# Designing a minibinder for a DUF302 protein

The starting design is an 82-residue minibinder that lays its β-sheet across a helix of the target, a DUF302 domain-containing protein from Streptomycetaceae. All structures and outcomes here are computed predictions, untested by experiment.

Target sequence: MSTGTSAGDPEGVVTVTSPFSVEETVERILRTAEGAGMTVFAVIDHAAGARGAGLRMNPATLVVVGSPKAGTPAMVSRPVLALELPLRVLVWQDDGQQVRVSRQDTGGWADRFGLPEELLAPLSGGARLVGTALTG

Starting binder: SSVVKKEESEFENVSPEEVLERVKEKYGSAKPIPSGYGVFYVNIPNVEDENGNIYDAYAKIFRDEDGDTVLRIFFFLIKKAQ

Structure prediction before any mutation:
């Protein structure tokens, strides 16, 4: 159980604060993922999407990131896990102007998906990705 | 590593798609990342400056509120010149 989880996170979500802007935080995550050999499958700027629909929201950018080597064994065992993969990291700004980084908490997936921990261990890299991106 | 520098350019009457093509022409290593909403993200590995320093660069191309296209690039130093 992570002791670094922010108060008020929904179940299954871990959130930390970034000392950088949304844009720089995103770029740091992209660089860190590349340096770790992860694939960045997509970057979705939700605020741009809202603006295109005539709506407004605070910055919120989703980075979809993962590794087939890490995820494939678990998905072969439990195909529905593919709904949760690739991992996602959300960089967003709250109403207090703090830049936040939220990710899926894979703790509990063994029970939720009926998977042995050994198949899930390769999927726990999201915390390291975020931690490295914010301290470089 | 830390961001070494950030560059930002604005383009009047040039679409994000056109700017993306200019980025791909300028940087042979450019690798666009799938995205949407008229926004482009581009990884640009192994960018060498005139002094021989090597960077990984990461670009975002988008329209600002005035309708101009913005190219924002963050550069991360990966190797100093020898």
């Amino acid at each position: 159980m992570s002791t670094g989880t922010s108060a008020g996170d929904p179940e299954g979500v871990v959130t930390v604060t970034s000392p950088f802007s949304v844009e720089e935080t995103v770029e740091r995550i992209l660089r860190t993922a590349e340096g770790a050999g992860m694939t960045v499958f997509a970057v979705i700027d939700h605020a741009a999407g809202a603006r295109g629909a005539g709506l407004r929201m605070n910055p919120a950018t989703l980075v979809v990131v993962g590794s087939p080597k890490a995820g494939t064994p678990a998905m072969v065992s439990r195909p529905v896990l593919a709904l949760e993969l690739p991992l996602r990291v959300l960089v967003w700004q709250d109403d207090g102007q703090q830049v936040r980084v939220s990710r899926q908490d894979t703790g509990g997936w063994a029970d939720r998906f009926g998977l042995p921990e050994e198949l899930l261990a390769p999927l726990s890299g999201g915390a390291r990705l975020v931690g490295t991106a914010l301290t470089g | 590593s830390s961001v070494v520098k950030k560059e930002e350019s604005e383009f009047e009457n040039v679409s994000p798609e056109e700017v993306l093509e200019r980025v791909k022409e300028k940087y042979g290593s450019a690798k666009p990342i799938p995205s949407g909403y008229g926004v482009f993200y581009v990884n640009i590995p192994n960018v060498e400056d005139e002094n021989g320093n090597i960077y990984d660069a990461y670009a975002k191309i988008f329209r600002d509120e005035d309708g101009d296209t913005v190219l924002r690039i963050f550069f991360f130093l990966i190797k100093k010149a020898q």

The binder's Tyr58, Phe74 and Phe76 rest along the target helix, between Glu23 and Arg31. Its Lys60 and Arg72 form salt bridges with target Glu23, and its Asp56 pairs with target Arg31. A binder loop carrying Ile33, Pro34 and Tyr37 follows a neighbouring target strand, with a backbone hydrogen bond from Pro34 to target Val43.

Mutations are always in the binder. Each variant is compared with the parent sequence, the best design up to that point.

## N43H + R72H

What happens when histidines replace two polar binder residues facing target glutamates?

Result: The pair is predicted to be advantageous and becomes the parent sequence. Binder His43 lies against target Glu34, to which Asn43 hydrogen-bonded. In the binder's fourth strand, His72 exchanges arginine's salt bridge with target Glu23 for a hydrogen bond and packing, while binder Lys6 picks up a salt bridge to that glutamate. A compact polar ring may fit well here, though the two mutations cannot be credited separately.

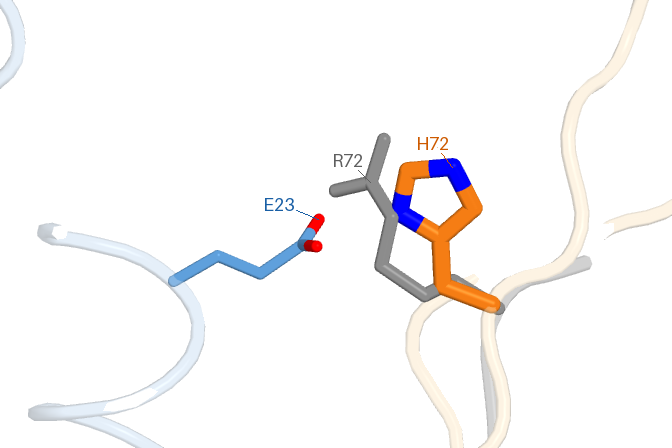
R72H beside target Glu23, with the old side chain in gray, the new one in orange and target residues in blue. Here and below, any dashes link polar atoms that lie close in one sampled model; some don't hold up in repeat predictions, and the text doesn't count them.

## S35L + F74W

How does the binder respond to larger hydrophobic side chains in its loop and fourth strand?

Result: The prediction is that they are damaging. Binder Ser35 hardly reached the target, whereas Leu35 makes backbone hydrogen bonds with target Phe41 and Val43. However, the binder shifts, and its Pro34 loses its own bond to Val43. Of the target's Glu23, Glu24 and Glu27, all covered by binder Phe74, Trp74 keeps only the last. The added bulk may prevent loop and sheet from seating well together.

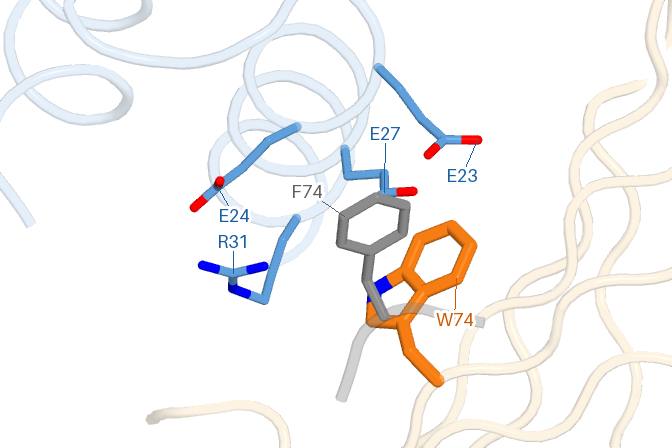
F74W with target Glu23, Glu24, Glu27 and Arg31.

## R63K + E65R

What is the effect of altering two charged residues at the binder's edge?

Result: Both are predicted to be tolerated together, with no gain, so the parent sequence stays. Binder residue 63 only grazes target Arg51 as either arginine or lysine. Reversing the charge of binder Glu65 removes its salt bridge with target Arg56, suggesting that this peripheral pair contributes little.

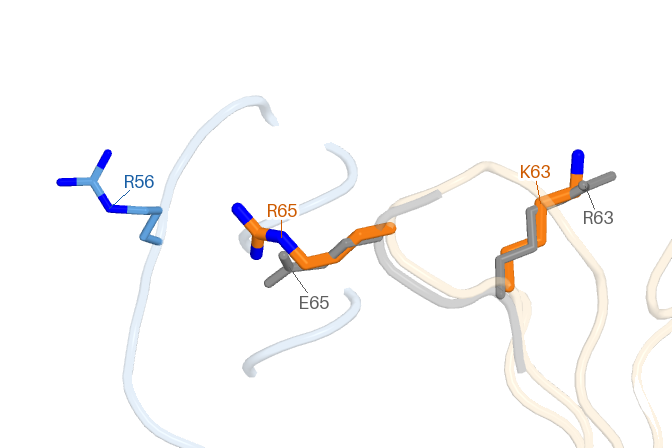
R63K and E65R near target Arg56.

## Y37K + F76E

Can charged side chains stand in for two of the binder's aromatic rings?

Result: This variant is predicted to be severely damaging. Binder Tyr37 lay across target Ile44, Asp45, Ala48 and Gly49, but Lys37 finds no stable contact. Binder Glu76 forms a salt bridge with target Arg31 while giving up phenylalanine's packing on Glu27 and Arg28. One new charge pair apparently cannot repay the loss of so much covered surface.

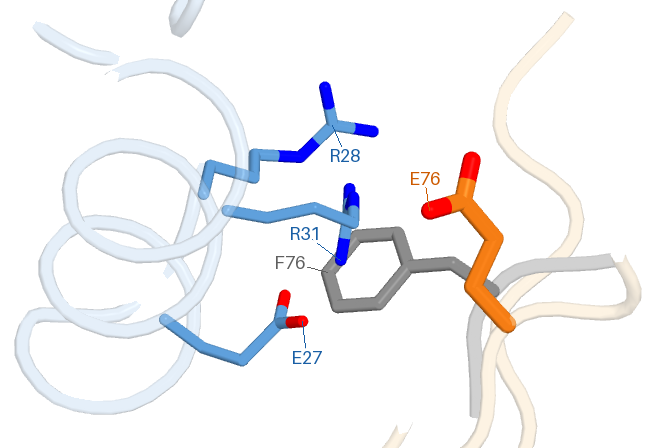
F76E with target Glu27, Arg28 and Arg31.

## P34R + F76Y

What follows from replacing the binder's loop proline and adding a hydroxyl to its Phe76?

Result: The combination is predicted to be damaging. Binder Arg34 retains the backbone bond to target Val43 but loses proline's packing on Phe41. Binder Tyr76 touches only Arg31, where phenylalanine also reached target Glu27 and Arg28. Either loss could be responsible, and removing proline may also loosen the loop.

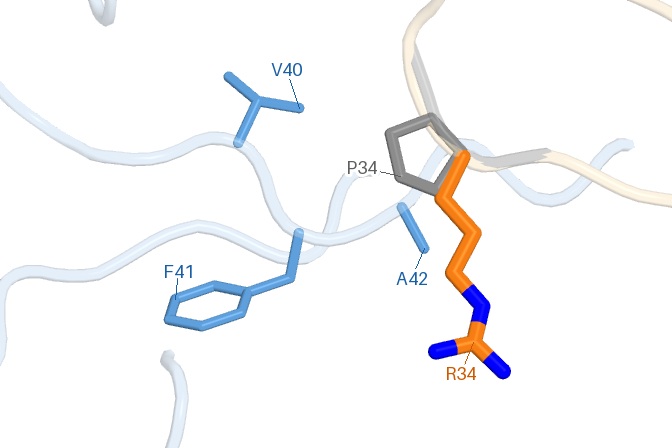
P34R beside target Val40, Phe41 and Ala42.

## Y41R + F74I

How does the sheet fare when arginine and isoleucine replace two of its rings?

Result: These mutations are predicted to be tolerated but are not carried forward. Binder Arg41 stays on target Val43, leaves Val26 and gains a salt bridge with Glu23. Binder Ile74 covers target Glu24 and Glu27 but no longer Glu23, which also loses its bonds to binder Lys6 and His72. The gains and losses seem to cancel.

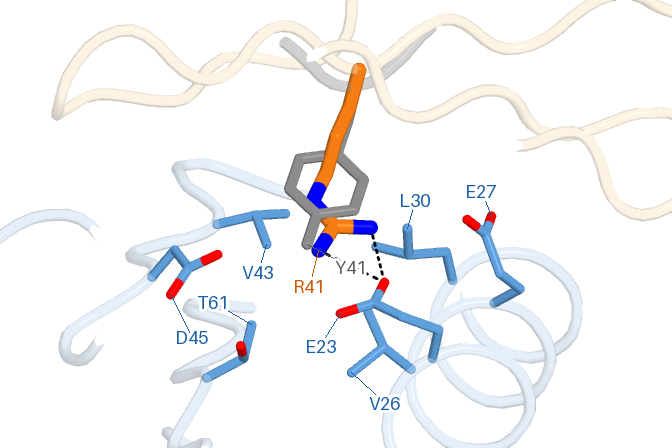
Y41R with target Glu23, Val26, Glu27, Leu30, Val43, Asp45 and Thr61.

## D56E + F74R

What comes of a longer acid opposite target Arg31 and an arginine opposite the target's glutamates?

Result: The prediction is essentially neutral, leaving the parent sequence in place. Binder Glu56 preserves aspartate's salt bridge with target Arg31 and adds packing. Binder Arg74 forms salt bridges with target Glu23 and Glu27, while binder Lys6 loses its bridge to Glu23. Exposed charges are already well solvated by water, which may explain why pairing them adds little.

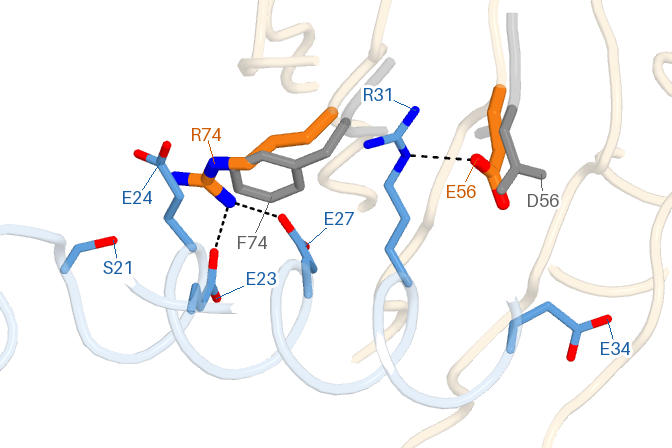
F74R and D56E with target Ser21, Glu23, Glu24, Glu27, Arg31 and Glu34.

## S1M + I33L

What do a longer first residue and a differently branched loop residue do?

Result: Together they are predicted to be advantageous, giving a new parent sequence. Binder Ser1 scarcely met the target, whereas Met1 packs against target Arg31 and Thr32 and uses its backbone to hydrogen-bond with Arg28 and Thr135. Binder Leu33 sits on target Leu30, where isoleucine sat on Val40, and binder Tyr41 now reaches Leu30 and Glu27 too. The benefit plausibly combines a better-anchored terminus with closer packing around Leu30.

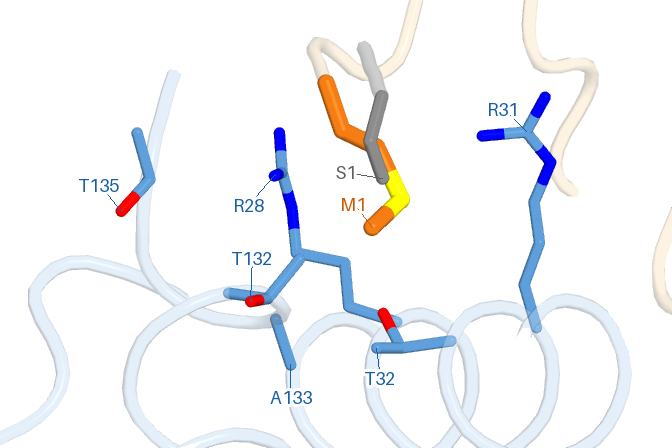
S1M with target Arg28, Arg31, Thr32, Thr132, Ala133 and Thr135.

## Y58M + H72R

How does methionine in the binder's third strand work alongside a return to Arg72?

Result: A damaging effect is predicted. Binder Met58 still touches target Glu27, Leu30 and Arg31, but lacks tyrosine's flat ring and its hydrogen bond to Glu34. Binder Arg72 regains the salt bridge with target Glu23 as binder Lys6 loses it. This fits a preference for histidine at 72, although losing the ring at 58 could equally be the cause.

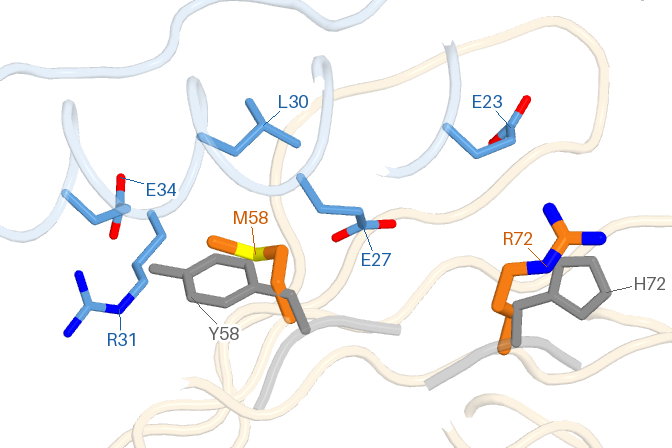
Y58M and H72R with target Glu23, Glu27, Leu30, Arg31 and Glu34.

## L33I + Y58F

What if the binder's Ile33 returns and its Tyr58 loses the hydroxyl?

Result: This pair is predicted to be tolerated, and the parent sequence is kept. Binder residue 33 moves from target Leu30 back to Val40. Binder Phe58 packs against target Leu30, Arg31 and Glu34, without tyrosine's hydrogen bond to Glu34 or contact with Glu27. The ring therefore seems more important than its hydroxyl. The result also hints that Met1 supplied much of the earlier gain.

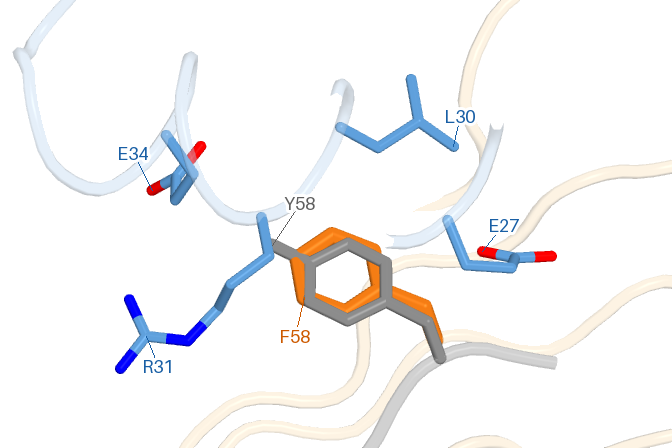
Y58F with target Glu27, Leu30, Arg31 and Glu34.

## F62L + F74N

How do leucine and asparagine compare with two of the binder's phenylalanines?

Result: They are predicted to be tolerated, though neither is retained. Binder residue 62 has only glancing contact with the target in either form. Binder Asn74 withdraws from target Glu23 and Glu24 but hydrogen-bonds to Glu27. A polar contact can apparently offset some lost packing over this acidic patch.

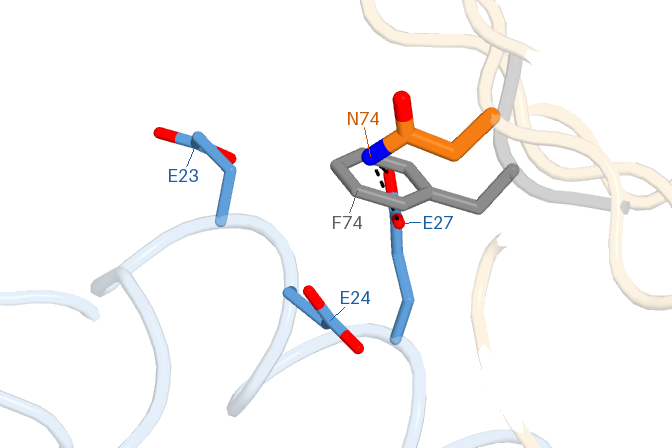
F74N with target Glu23, Glu24 and Glu27.

## Y41M + Y58S

What happens when tyrosines on two binder strands become methionine and serine?

Result: The predicted effect is severely damaging. Binder Tyr41 covered target Val26, Glu27, Leu30 and Val43, of which Met41 retains only Val43. Binder Ser58 hydrogen-bonds to target Glu27 but falls short of Leu30, Arg31 and Glu34. Both rings thus leave Leu30, and uncovering this hydrophobic patch is a likely reason for the drop.

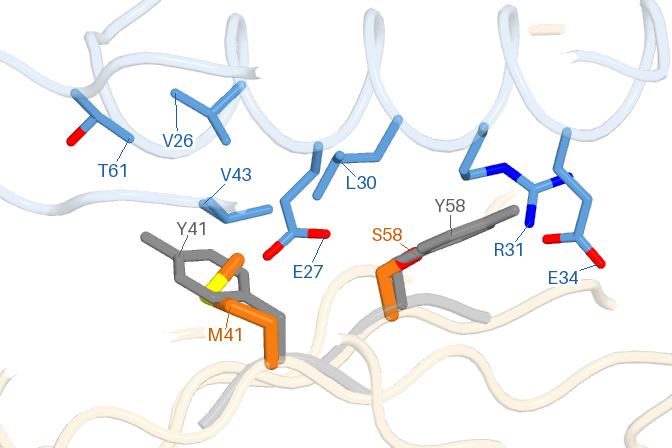
Y41M and Y58S with target Val26, Glu27, Leu30, Arg31, Glu34, Val43 and Thr61.

## H43N + A59H

Does it matter if the binder regains Asn43 and takes a histidine at 59?

Result: Little change is predicted, so the parent sequence stands. Binder Asn43 hydrogen-bonds to target Glu34, as His43 does in the parent, and binder residue 59 remains at the fringe of target Glu27. Since reverting 43 appears harmless, His72 is the likelier source of the first variant's gain.

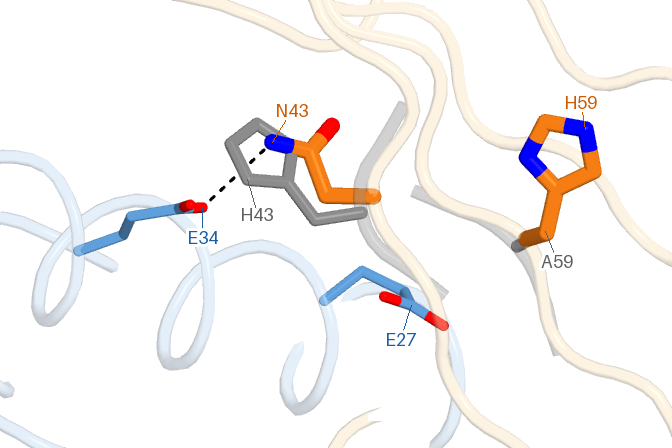
H43N and A59H with target Glu27 and Glu34.

## A59L + F74Y

What about leucine at binder position 59 together with a hydroxyl on Phe74?

Result: This variant is predicted to be advantageous and takes over as the parent sequence. Binder Tyr74 keeps phenylalanine's packing on target Glu23, Glu24 and Glu27 and adds a hydrogen bond to Glu23. Gaining a bond without surrendering packing is a plausible explanation. Binder Leu59, like alanine, only brushes target Glu27, so the contacts do not reveal any contribution it makes.

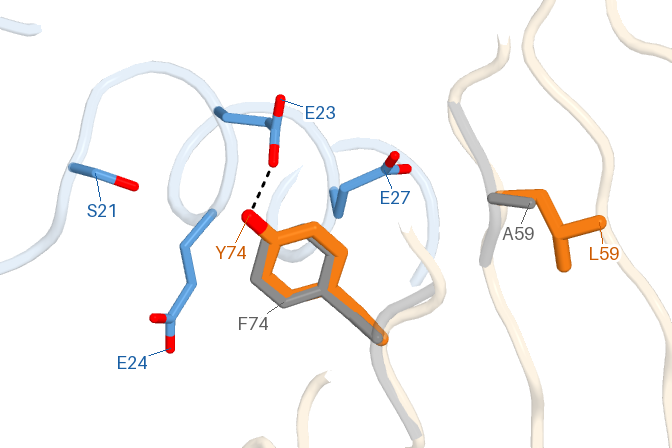
F74Y and A59L with target Ser21, Glu23, Glu24 and Glu27.

## M1Q + Y74H

How do glutamine at the binder's terminus and histidine at 74 perform?

Result: They are predicted to be severely damaging. Binder Met1 lay against target Arg28, Arg31 and Ala133, while Gln1 holds no lasting contact. Binder His74 keeps the hydrogen bond to target Glu23 but leaves Glu24 and Glu27, and binder Asp56 loses its salt bridge with target Arg31. Because a small polar residue at 74 was tolerated earlier, the released terminus may account for much of the harm.

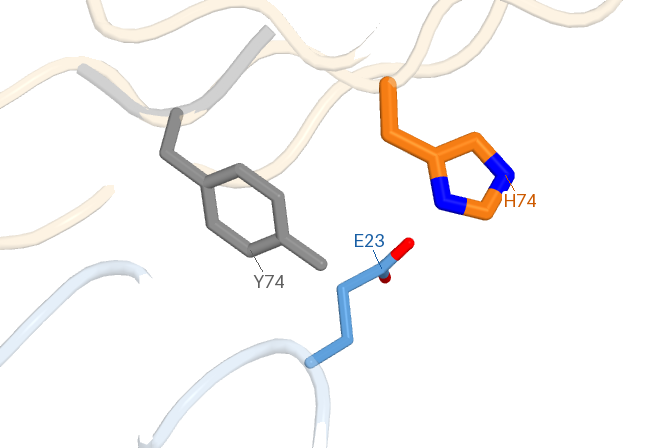
Y74H beside target Glu23, with the old binder superimposed on the new pose.

## L33V + F62T

What is the effect of smaller, β-branched residues at binder positions 33 and 62?

Result: Severe damage is predicted for this pair. Binder Val33 touches target Val40 instead of Leu30, and binder Tyr41 loses target Val26 and Glu27. Binder residue 62 remains marginal to the interface. Isoleucine made the same switch to Val40 and was tolerated, so the contacts explain this only partly. Valine may be too small, or threonine may support the binder's fold poorly.

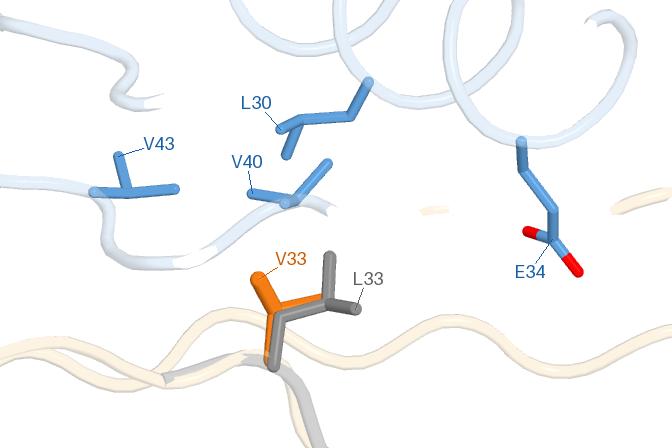
L33V with target Leu30, Glu34, Val40 and Val43.

## What this target wants from a binder

The best design carries S1M + I33L + N43H + A59L + R72H + F74Y. It is predicted to be far better than the start, with a confidently modelled interface.

Final binder: MSVVKKEESEFENVSPEEVLERVKEKYGSAKPLPSGYGVFYVHIPNVEDENGNIYDAYLKIFRDEDGDTVLHIYFFLIKKAQ

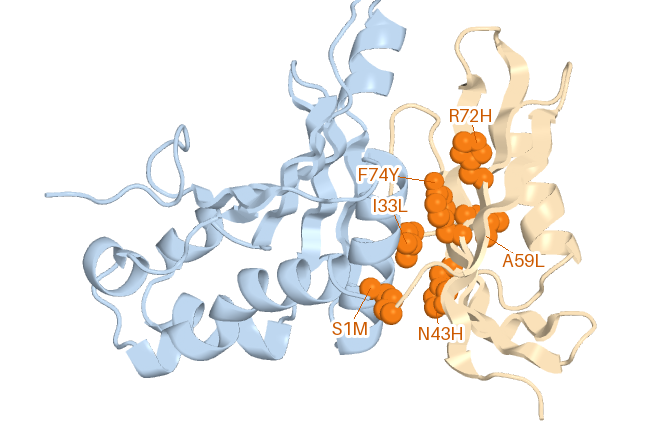
The final complex, with the target in pale blue, the binder in pale orange and side chains that differ from the start as orange spheres.

The predictions favor broad packing along the target helix. Around target Leu30, that means an aromatic ring at binder position 58, supported by Tyr41 and by leucine or isoleucine at 33. Near target Arg28 and Arg31, they favor binder Met1 and Phe76, with an acid at 56. Along the target strand, they favor keeping binder Pro34 and Tyr37.

Over the target's Glu23, Glu24 and Glu27, the predictions favor side chains that both pack and hydrogen-bond, such as binder His72 and Tyr74, although 74 accepts several alternatives. Binder position 43 takes histidine or asparagine, and 63 and 65 seem to matter little.

Because mutations came in pairs, these individual preferences remain inferences. Overall, the predictions argue against trading broad packing for a lone salt bridge, stripping both rings from target Leu30, making the binder's first residue polar, or adding bulk that shifts the binder.